The target is a DUF4303 domain-containing protein from Eubacteriales.

Target sequence: MEQFFLDLQPAIEKAVRHTMEKIRLEIGKEHIYSAALVTDSDCITLFLAVNTEEALARRDETDRTPERLAELRKYWSEELVSHVADGSFSLNRYIPDEWGYSDGTNSELNQVSRQLYDQEATLSDTDDDAYDEVHEQFQEQFLETVALVFETLQAEGVFAPETLCFISMSDDDRTPDIEDDSARRLNTPEQYEQFQTWASFFNG

Starting nanobody, numbered sequentially along the chain: QVQLQESGGGLVQAGGSLRLSCAASGSIPRRYDMTWYRQAPGKQREWVATMASIGMAAYASSVEGRFTLSRDNAKNTVYLQMNSLKPEDTAVYYCNLSIDSKKYWGQGTQVTVSS

Backbone model:
Amino acid sequence: MEQFFLDLQPAIEKAVRHTMEKIRLEIGKEHIYSAALVTDSDCITLFLAVNTEEALARRDETDRTPERLAELRKYWSEELVSHVADGSFSLNRYIPDEWGYSDGTNSELNQVSRQLYDQEATLSDTDDDAYDEVHEQFQEQFLETVALVFETLQAEGVFAPETLCFISMSDDDRTPDIEDDSARRLNTPEQYEQFQTWASFFNG
Amino acid sequence: QVQLQESGGGLVQAGGSLRLSCAASGSIPRRYDMTWYRQAPGKQREWVATMASIGMAAYASSVEGRFTLSRDNAKNTVYLQMNSLKPEDTAVYYCNLSIDSKKYWGQGTQVTVSS
Repeated sequence: MEQFFLDLQPAIEKAVRHTMEKIRLEIGKEHIYSAALVTDSDCITLFLAVNTEEALARRDETDRTPERLAELRKYWSEELVSHVADGSFSLNRYIPDEWGYSDGTNSELNQVSRQLYDQEATLSDTDDDAYDEVHEQFQEQFLETVALVFETLQAEGVFAPETLCFISMSDDDRTPDIEDDSARRLNTPEQYEQFQTWASFFNG
Repeated sequence: QVQLQESGGGLVQAGGSLRLSCAASGSIPRRYDMTWYRQAPGKQREWVATMASIGMAAYASSVEGRFTLSRDNAKNTVYLQMNSLKPEDTAVYYCNLSIDSKKYWGQGTQVTVSS
């Protein structure tokens, strides 16, 4: 398990570095404000999502249409939606699912996802009583590895200092804690305060 | 109270194509992943592909380049387009929906690829 993540870390770094080169060509002159590495609750996938201020503004404009506001009310409180409607809250700022740029089909991160699945699948051969503990260790080591990838790439300048970096999980109720912990770790106190201010709109 | 309905399985000759559908109904949250697994007789269930909530897909090496996922968020449906089918793709295909670490399974759809 430990050697697996030691070998995986440089593979993720390579895949993310190359994906960011492609995304920068796609975005042109737009201004990146945030990037996220996104996994699932079993930690068998890894994807990169990136957003720009310009893409966010286009999405915010769309979210203020009557049709989109009606759809948002299915999932969010009237108080939150009213702030979306009047422009005082940018709902999608740190929701990677709604961002404008991501790794493409058959990306190098797909190879990382295959390795994750193959390794996670070996855990099903363990005793049922031990499986939960071993799987939790797998998840913890994976999330630590992803944080180290971000730190390495930040030091290389792959992510600019103004880019808020965090880790997200697409299907887990722990997602707010995972996002908060990584946002605190990977960014300046000022950037983290901006993330917390945004997040406070969901605490109602 | 999530229900999954799989469709699109059947018998096809090698080299042919099929499109599987997995439609989710009930109390479906905004964020969920859908995964296809398959199981041939006498074998362990194997991962085929995952469509993550961010709209991206990951594929097992055995199907990469031949199978393609797509998603219709308005219908809460994920499609698996299976091209260049081989006899070794013969299996029961199961869709799985993951919400807050809880897994929901369909009943499966049989895919049979004849030589």

All structures and binding effects described here are computed, not measured.

## Variant 1: R31G, D100E

In the binder's CDR1, R31 forms a salt bridge with target D97, while D100 in CDR3 pairs its backbone with target D171. Swapping both is predicted to be very harmful. No reliable pose emerges, perhaps because glycine gives up a cation facing an acidic surface.

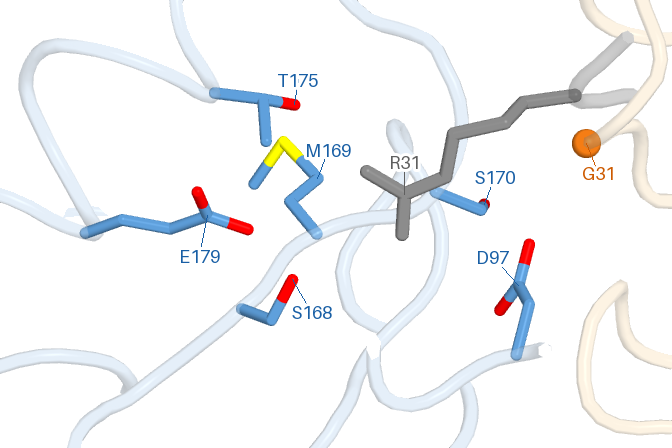
R31G near target D97, M169 and S170, with the old side chain gray, the new one orange and target residues blue. Each close-up shows one of several predicted models, with close polar atoms joined by dashes; a bond that most other predictions lack is treated as absent in the text.

## Variant 2: R30T, D33Y

CDR1 residue R30 contacts target Y75 and E98, and D33 lies near the like-charged target D40 and D171. These swaps are expected to help, and the variant becomes the template, the design on which further swaps are made. T30 only grazes E98, but Y33 hydrogen-bonds to the target backbone at T39 and D40. Relief of charge repulsion may contribute.

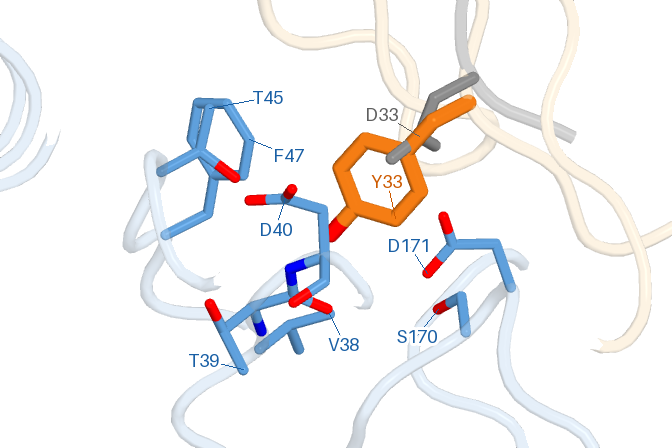
D33Y with target T39, D40, S170 and D171.

## Variant 3: T30R, M56F

T30 makes little contact, whereas M56 in CDR2 rests against target F47 and S102–G104. The variant is inferior by the score. R30 regains its salt bridge but approaches target R59 and R68, and F56 loses target D103 and G104. A rigid ring may fit less well than flexible methionine.

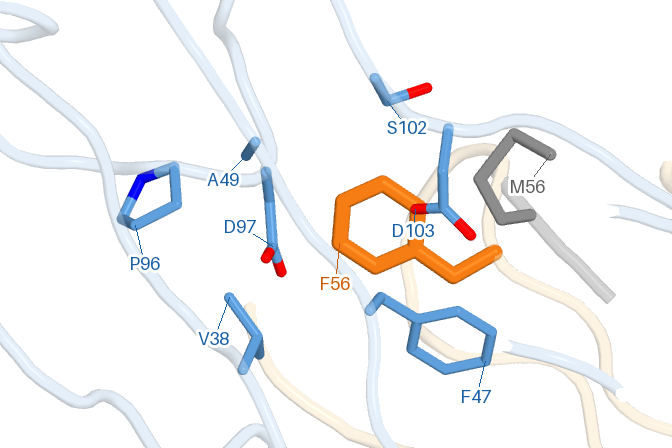
M56F with target V38, F47, S102 and D103.

## Variant 4: T50E, S98R

T50 in CDR2 touches target T45, and S98 in CDR3 hydrogen-bonds to target D171. The swaps are predicted to destabilize the complex severely, leaving no dependable pose. Either small site may lack room for a long, charged side chain.

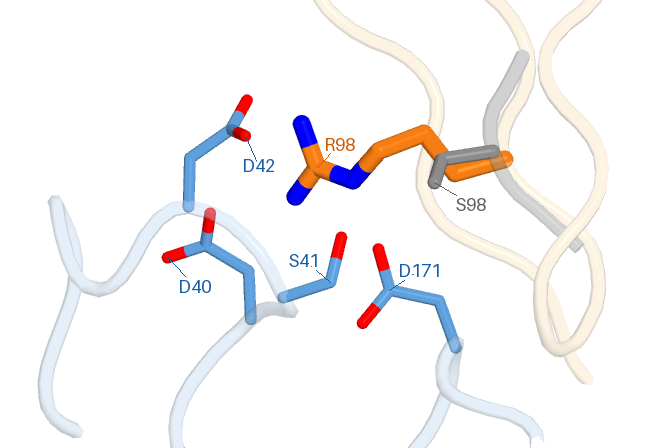
S98R laid onto the template's pose, near target D40, D42 and D171.

## Variant 5: R31G, A57S

R31 now forms salt bridges with target D97 and E179, while A57 in CDR2 skims target F47 and N110. This pair is expected to hurt badly, and the pose is uncertain. The recurrence of R31G from variant 1 casts suspicion on the lost arginine.

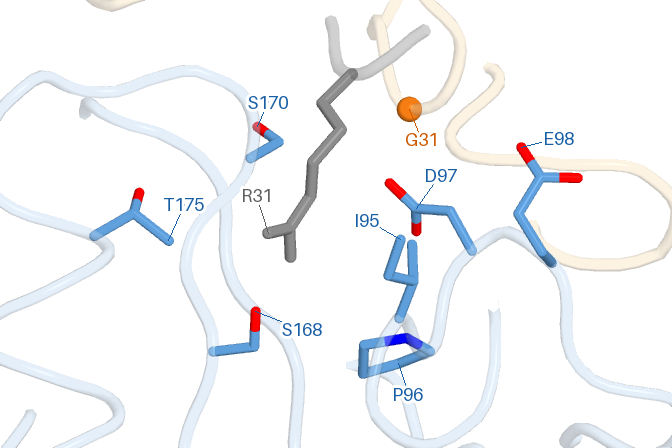
R31G with target D97, S168 and S170.

## Variant 6: I54F, M56G

In CDR2, I54 lies against target A49, P96 and D97, and M56 covers target F47. The result is predicted to be harmful. F54 reaches target V38, F47 and S102, but G56 makes almost no contact, so the ring probably fails to make up for the missing methionine.

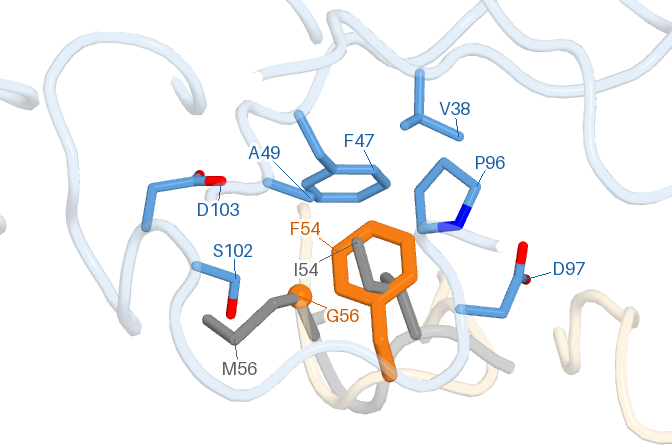
I54F and M56G with target V38, F47, P96 and S102.

## Variant 7: Y33Q, I99V

Y33 bonds to the backbone of target T39 and D40, and I99 in CDR3 brushes target D171. By the score, the variant is inferior. V99 remains marginal, while Q33 trades those backbone bonds for one to target S170, possibly a poor exchange in this pose.

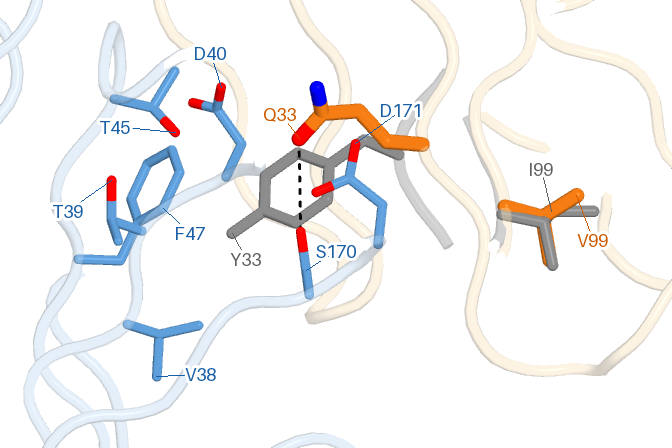
Y33Q and I99V with target T39, D40, S170 and D171.

## Variant 8: T30V, S53I, D100A

T30 grazes target E98, S53 in CDR2 hydrogen-bonds to target D97, and D100 pairs with the target D171 backbone. Together the swaps are predicted to destabilize the complex greatly. V30 touches little and A100 keeps the backbone bond. I53 cannot hydrogen-bond to D97, and binder R31 also loses its salt bridge there, suggesting that this carboxylate needs a polar partner.

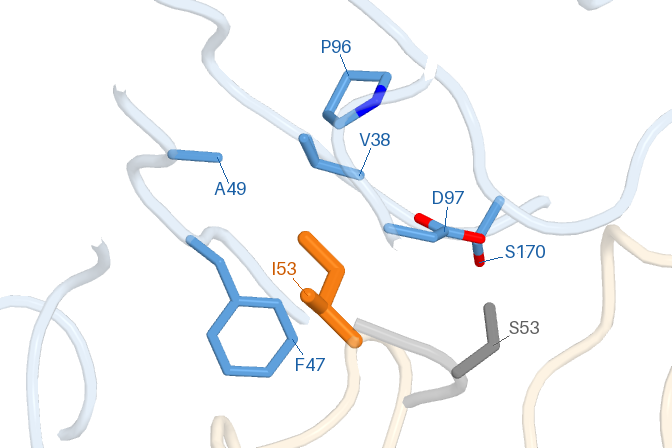
S53I with target V38, D97 and S170.

## Variant 9: Y33D, M56Q

Y33 contacts target T39, D40, S170 and D171, and M56 lies over target F47 and S102–G104. The combination is expected to hurt. Q56 adds hydrogen bonds to target S102 and D103, but D33 returns a negative charge beside target D40, and binder S98 releases D171. The new bonds apparently do not cover the cost.

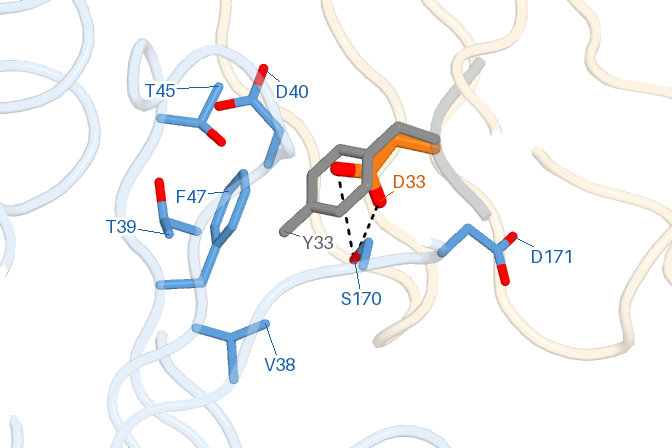
Y33D with target T39, D40, S170 and D171.

## Variant 10: R31T, S98R

R31 engages target D97, E179 and S168, and S98 bonds to target D171. Replacing them is predicted to be highly harmful, with no trustworthy pose. Both positions figure in earlier large losses, so either swap could be responsible.

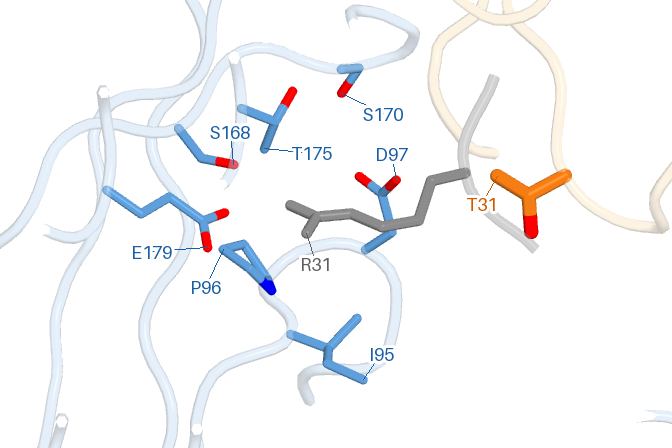
R31T with target D97, S168 and E179.

## Variant 11: Y33D, M56V

The swaps again remove Y33 from target T39 and D40, and M56 from target F47 and S102–G104. They are predicted to be harmless, with no clear gain, and the template stays. D33 still sits near D40, V56 touches target F47 and D103, and binder I54 regains target V38 and F47. Only position 56 differs from variant 9, suggesting that nonpolar valine suits this patch better than glutamine.

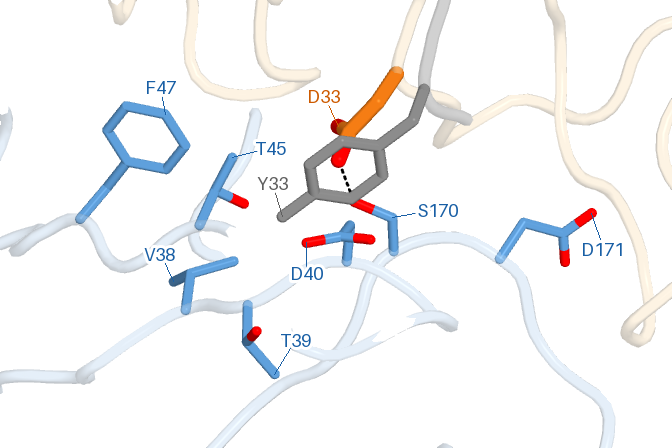
Y33D with target D40, F47, S170 and D171.

## Variant 12: R31Y, K103A

R31 pairs with target D97 and E179, and K103 in CDR3 with target D42. The variant is far inferior by the score and has no well-defined pose. Removing two cations probably weakens the match to this acidic face.

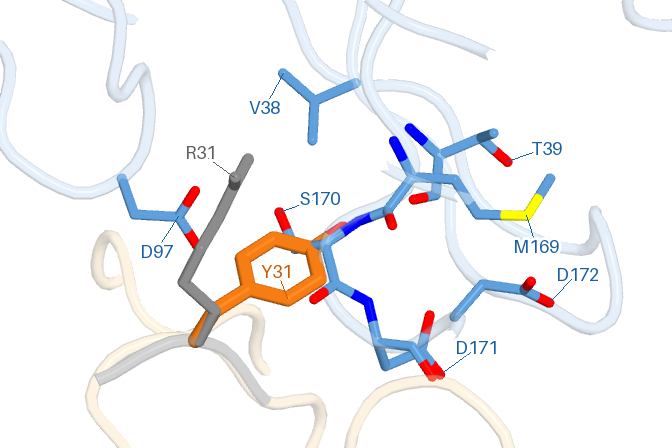
R31Y laid onto the template's pose, near target D97, S170 and D171.

## Variant 13: A52F, S101H

A52 in CDR2 meets target F47, and S101 in CDR3 hydrogen-bonds along target D171–D173. These swaps are expected to hurt greatly. No pose is reliable enough to show why, although either ring could crowd its site.

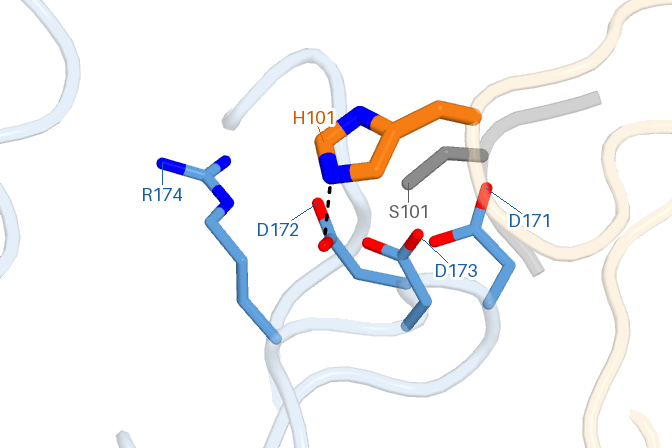
S101H with target D171, D172 and D173.

## Variant 14: T30R, S53N, D100G

T30 scarcely reaches target E98, S53 bonds to target D97, and D100 pairs with the target D171 backbone. The trio is predicted to stabilize the complex and becomes the template. In a shifted pose, R30 lies against target Y75 and W76, N53 bonds to the D97 backbone, and G100 adds a backbone bond to target S41. Glycine may help by shedding an acid and letting the loop flex, though no swap is isolated.

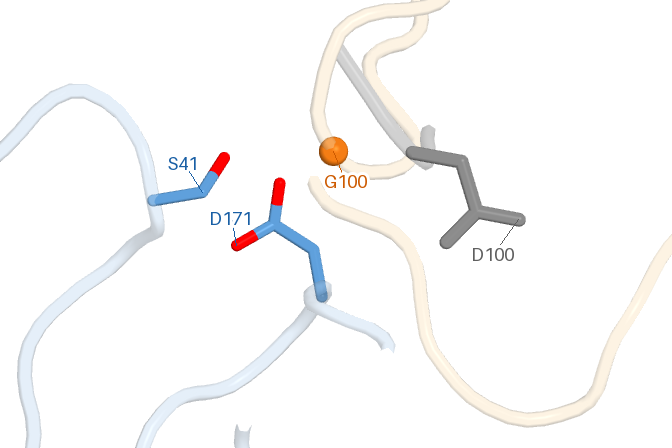
D100G near target S41 and D171, with the old binder laid onto the new pose.

## Variant 15: P29S, M56A

P29 in CDR1 has no persistent contact, while M56 now touches target V38 and F47. The variant is predicted to be harmful. The pose moves, S29 finds no steady partner, A56 keeps only F47, and binder R30 leaves target Y75 and W76. Reduced nonpolar packing is a plausible cause.

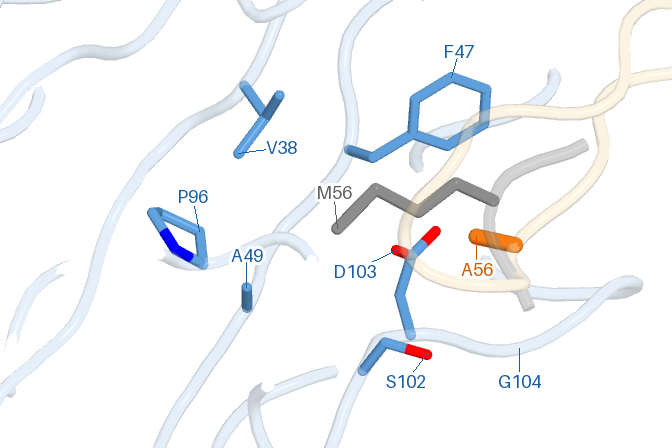
M56A with target V38 and F47.

## Variant 16: P29S, Y33A

P29 remains without a partner, and Y33 lies against target D40 and D171 while bonding to target D42. This variant is far superior by the score and becomes the template. The pose shifts, A33 makes only light contact, S29 hydrogen-bonds to D171, and binder R31 recovers its salt bridge with target D97. Since P29S also appears in the inferior variant 15, it is no guarantee of a gain; removing the ring may let CDR1 settle.

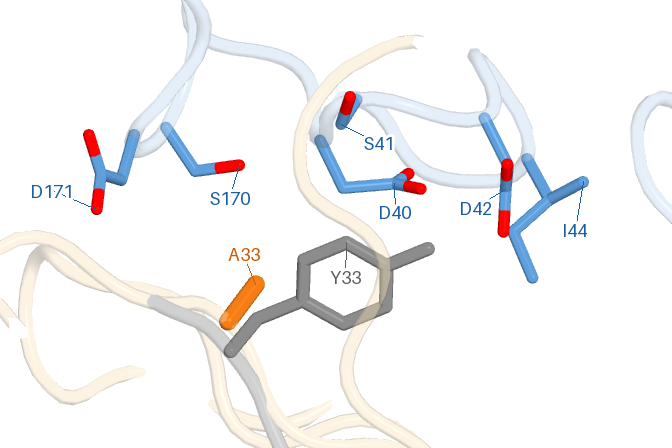
Y33A with target D40, D42, S170 and D171.

## Variant 17: A33D, N53S, I99R

A33 skims target D40 and S170, N53 contacts target D97 and S170, and I99 rests on target D171. The swaps are predicted to destabilize the complex sharply. R99 gains a salt bridge with D171, but S53 retains only a hydrogen bond to D97, and D33 again faces D40. Repulsion and lost packing may outweigh the new ion pair.

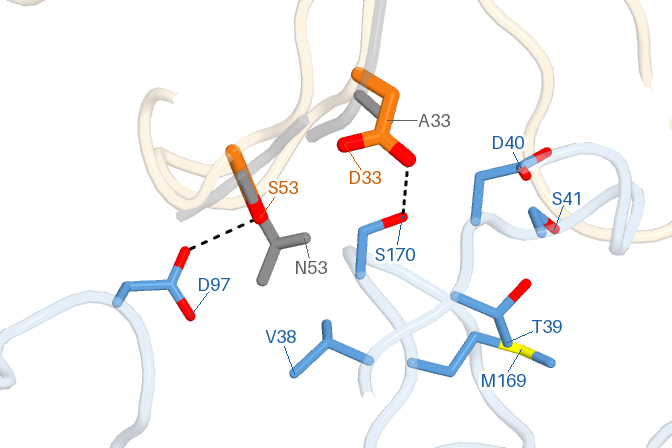
N53S and A33D with target D40, D97 and S170.

## Final design

Variant 16 is the best overall and is predicted to be far superior to the start, with a confidently modelled interface. Its net swaps are P29S, D33A, S53N and D100G.

Final sequence: QVQLQESGGGLVQAGGSLRLSCAASGSISRRYAMTWYRQAPGKQREWVATMANIGMAAYASSVEGRFTLSRDNAKNTVYLQMNSLKPEDTAVYYCNLSIGSKKYWGQGTQVTVSS

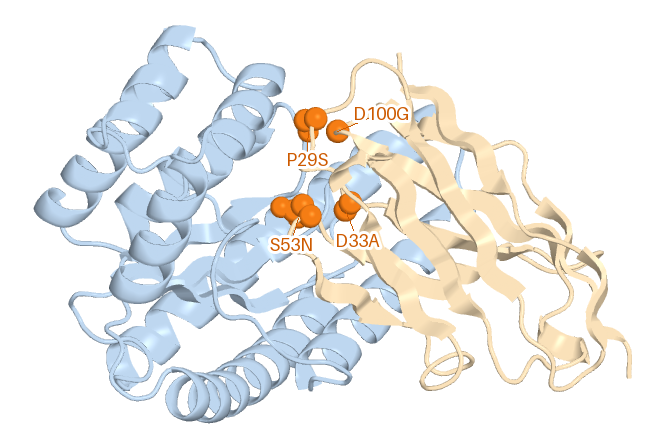
The final complex, with the target pale blue, the binder pale orange and side chains that differ from the start as orange spheres.

The predictions favor cations and hydrogen-bond donors against the target's acidic loops. Binder R31 pairs with target D97 and E179, and every variant replacing it fares far worse, although none changes it alone. Binder K103 pairs with target D42, and polar S29 and N53 meet target D171 and D97. Small, uncharged residues at binder positions 33 and 100 accompany the best result.

Around target F47, the models favor nonpolar packing from binder A52, I54, M56 and A58, with valine apparently tolerable at 56. In the framework, untested here, binder W47 and E64 hold target R114, and Y37 and W47 lie against target Y117.

The predictions discourage glycine or alanine at binder position 56 and, usually, an acid at 33. Variants with larger side chains at 50, 52, 98 or 101 lose a reliable pose, and arginine at 98 or 99 appears only in far inferior variants, so positive charge alone does not seem to be enough.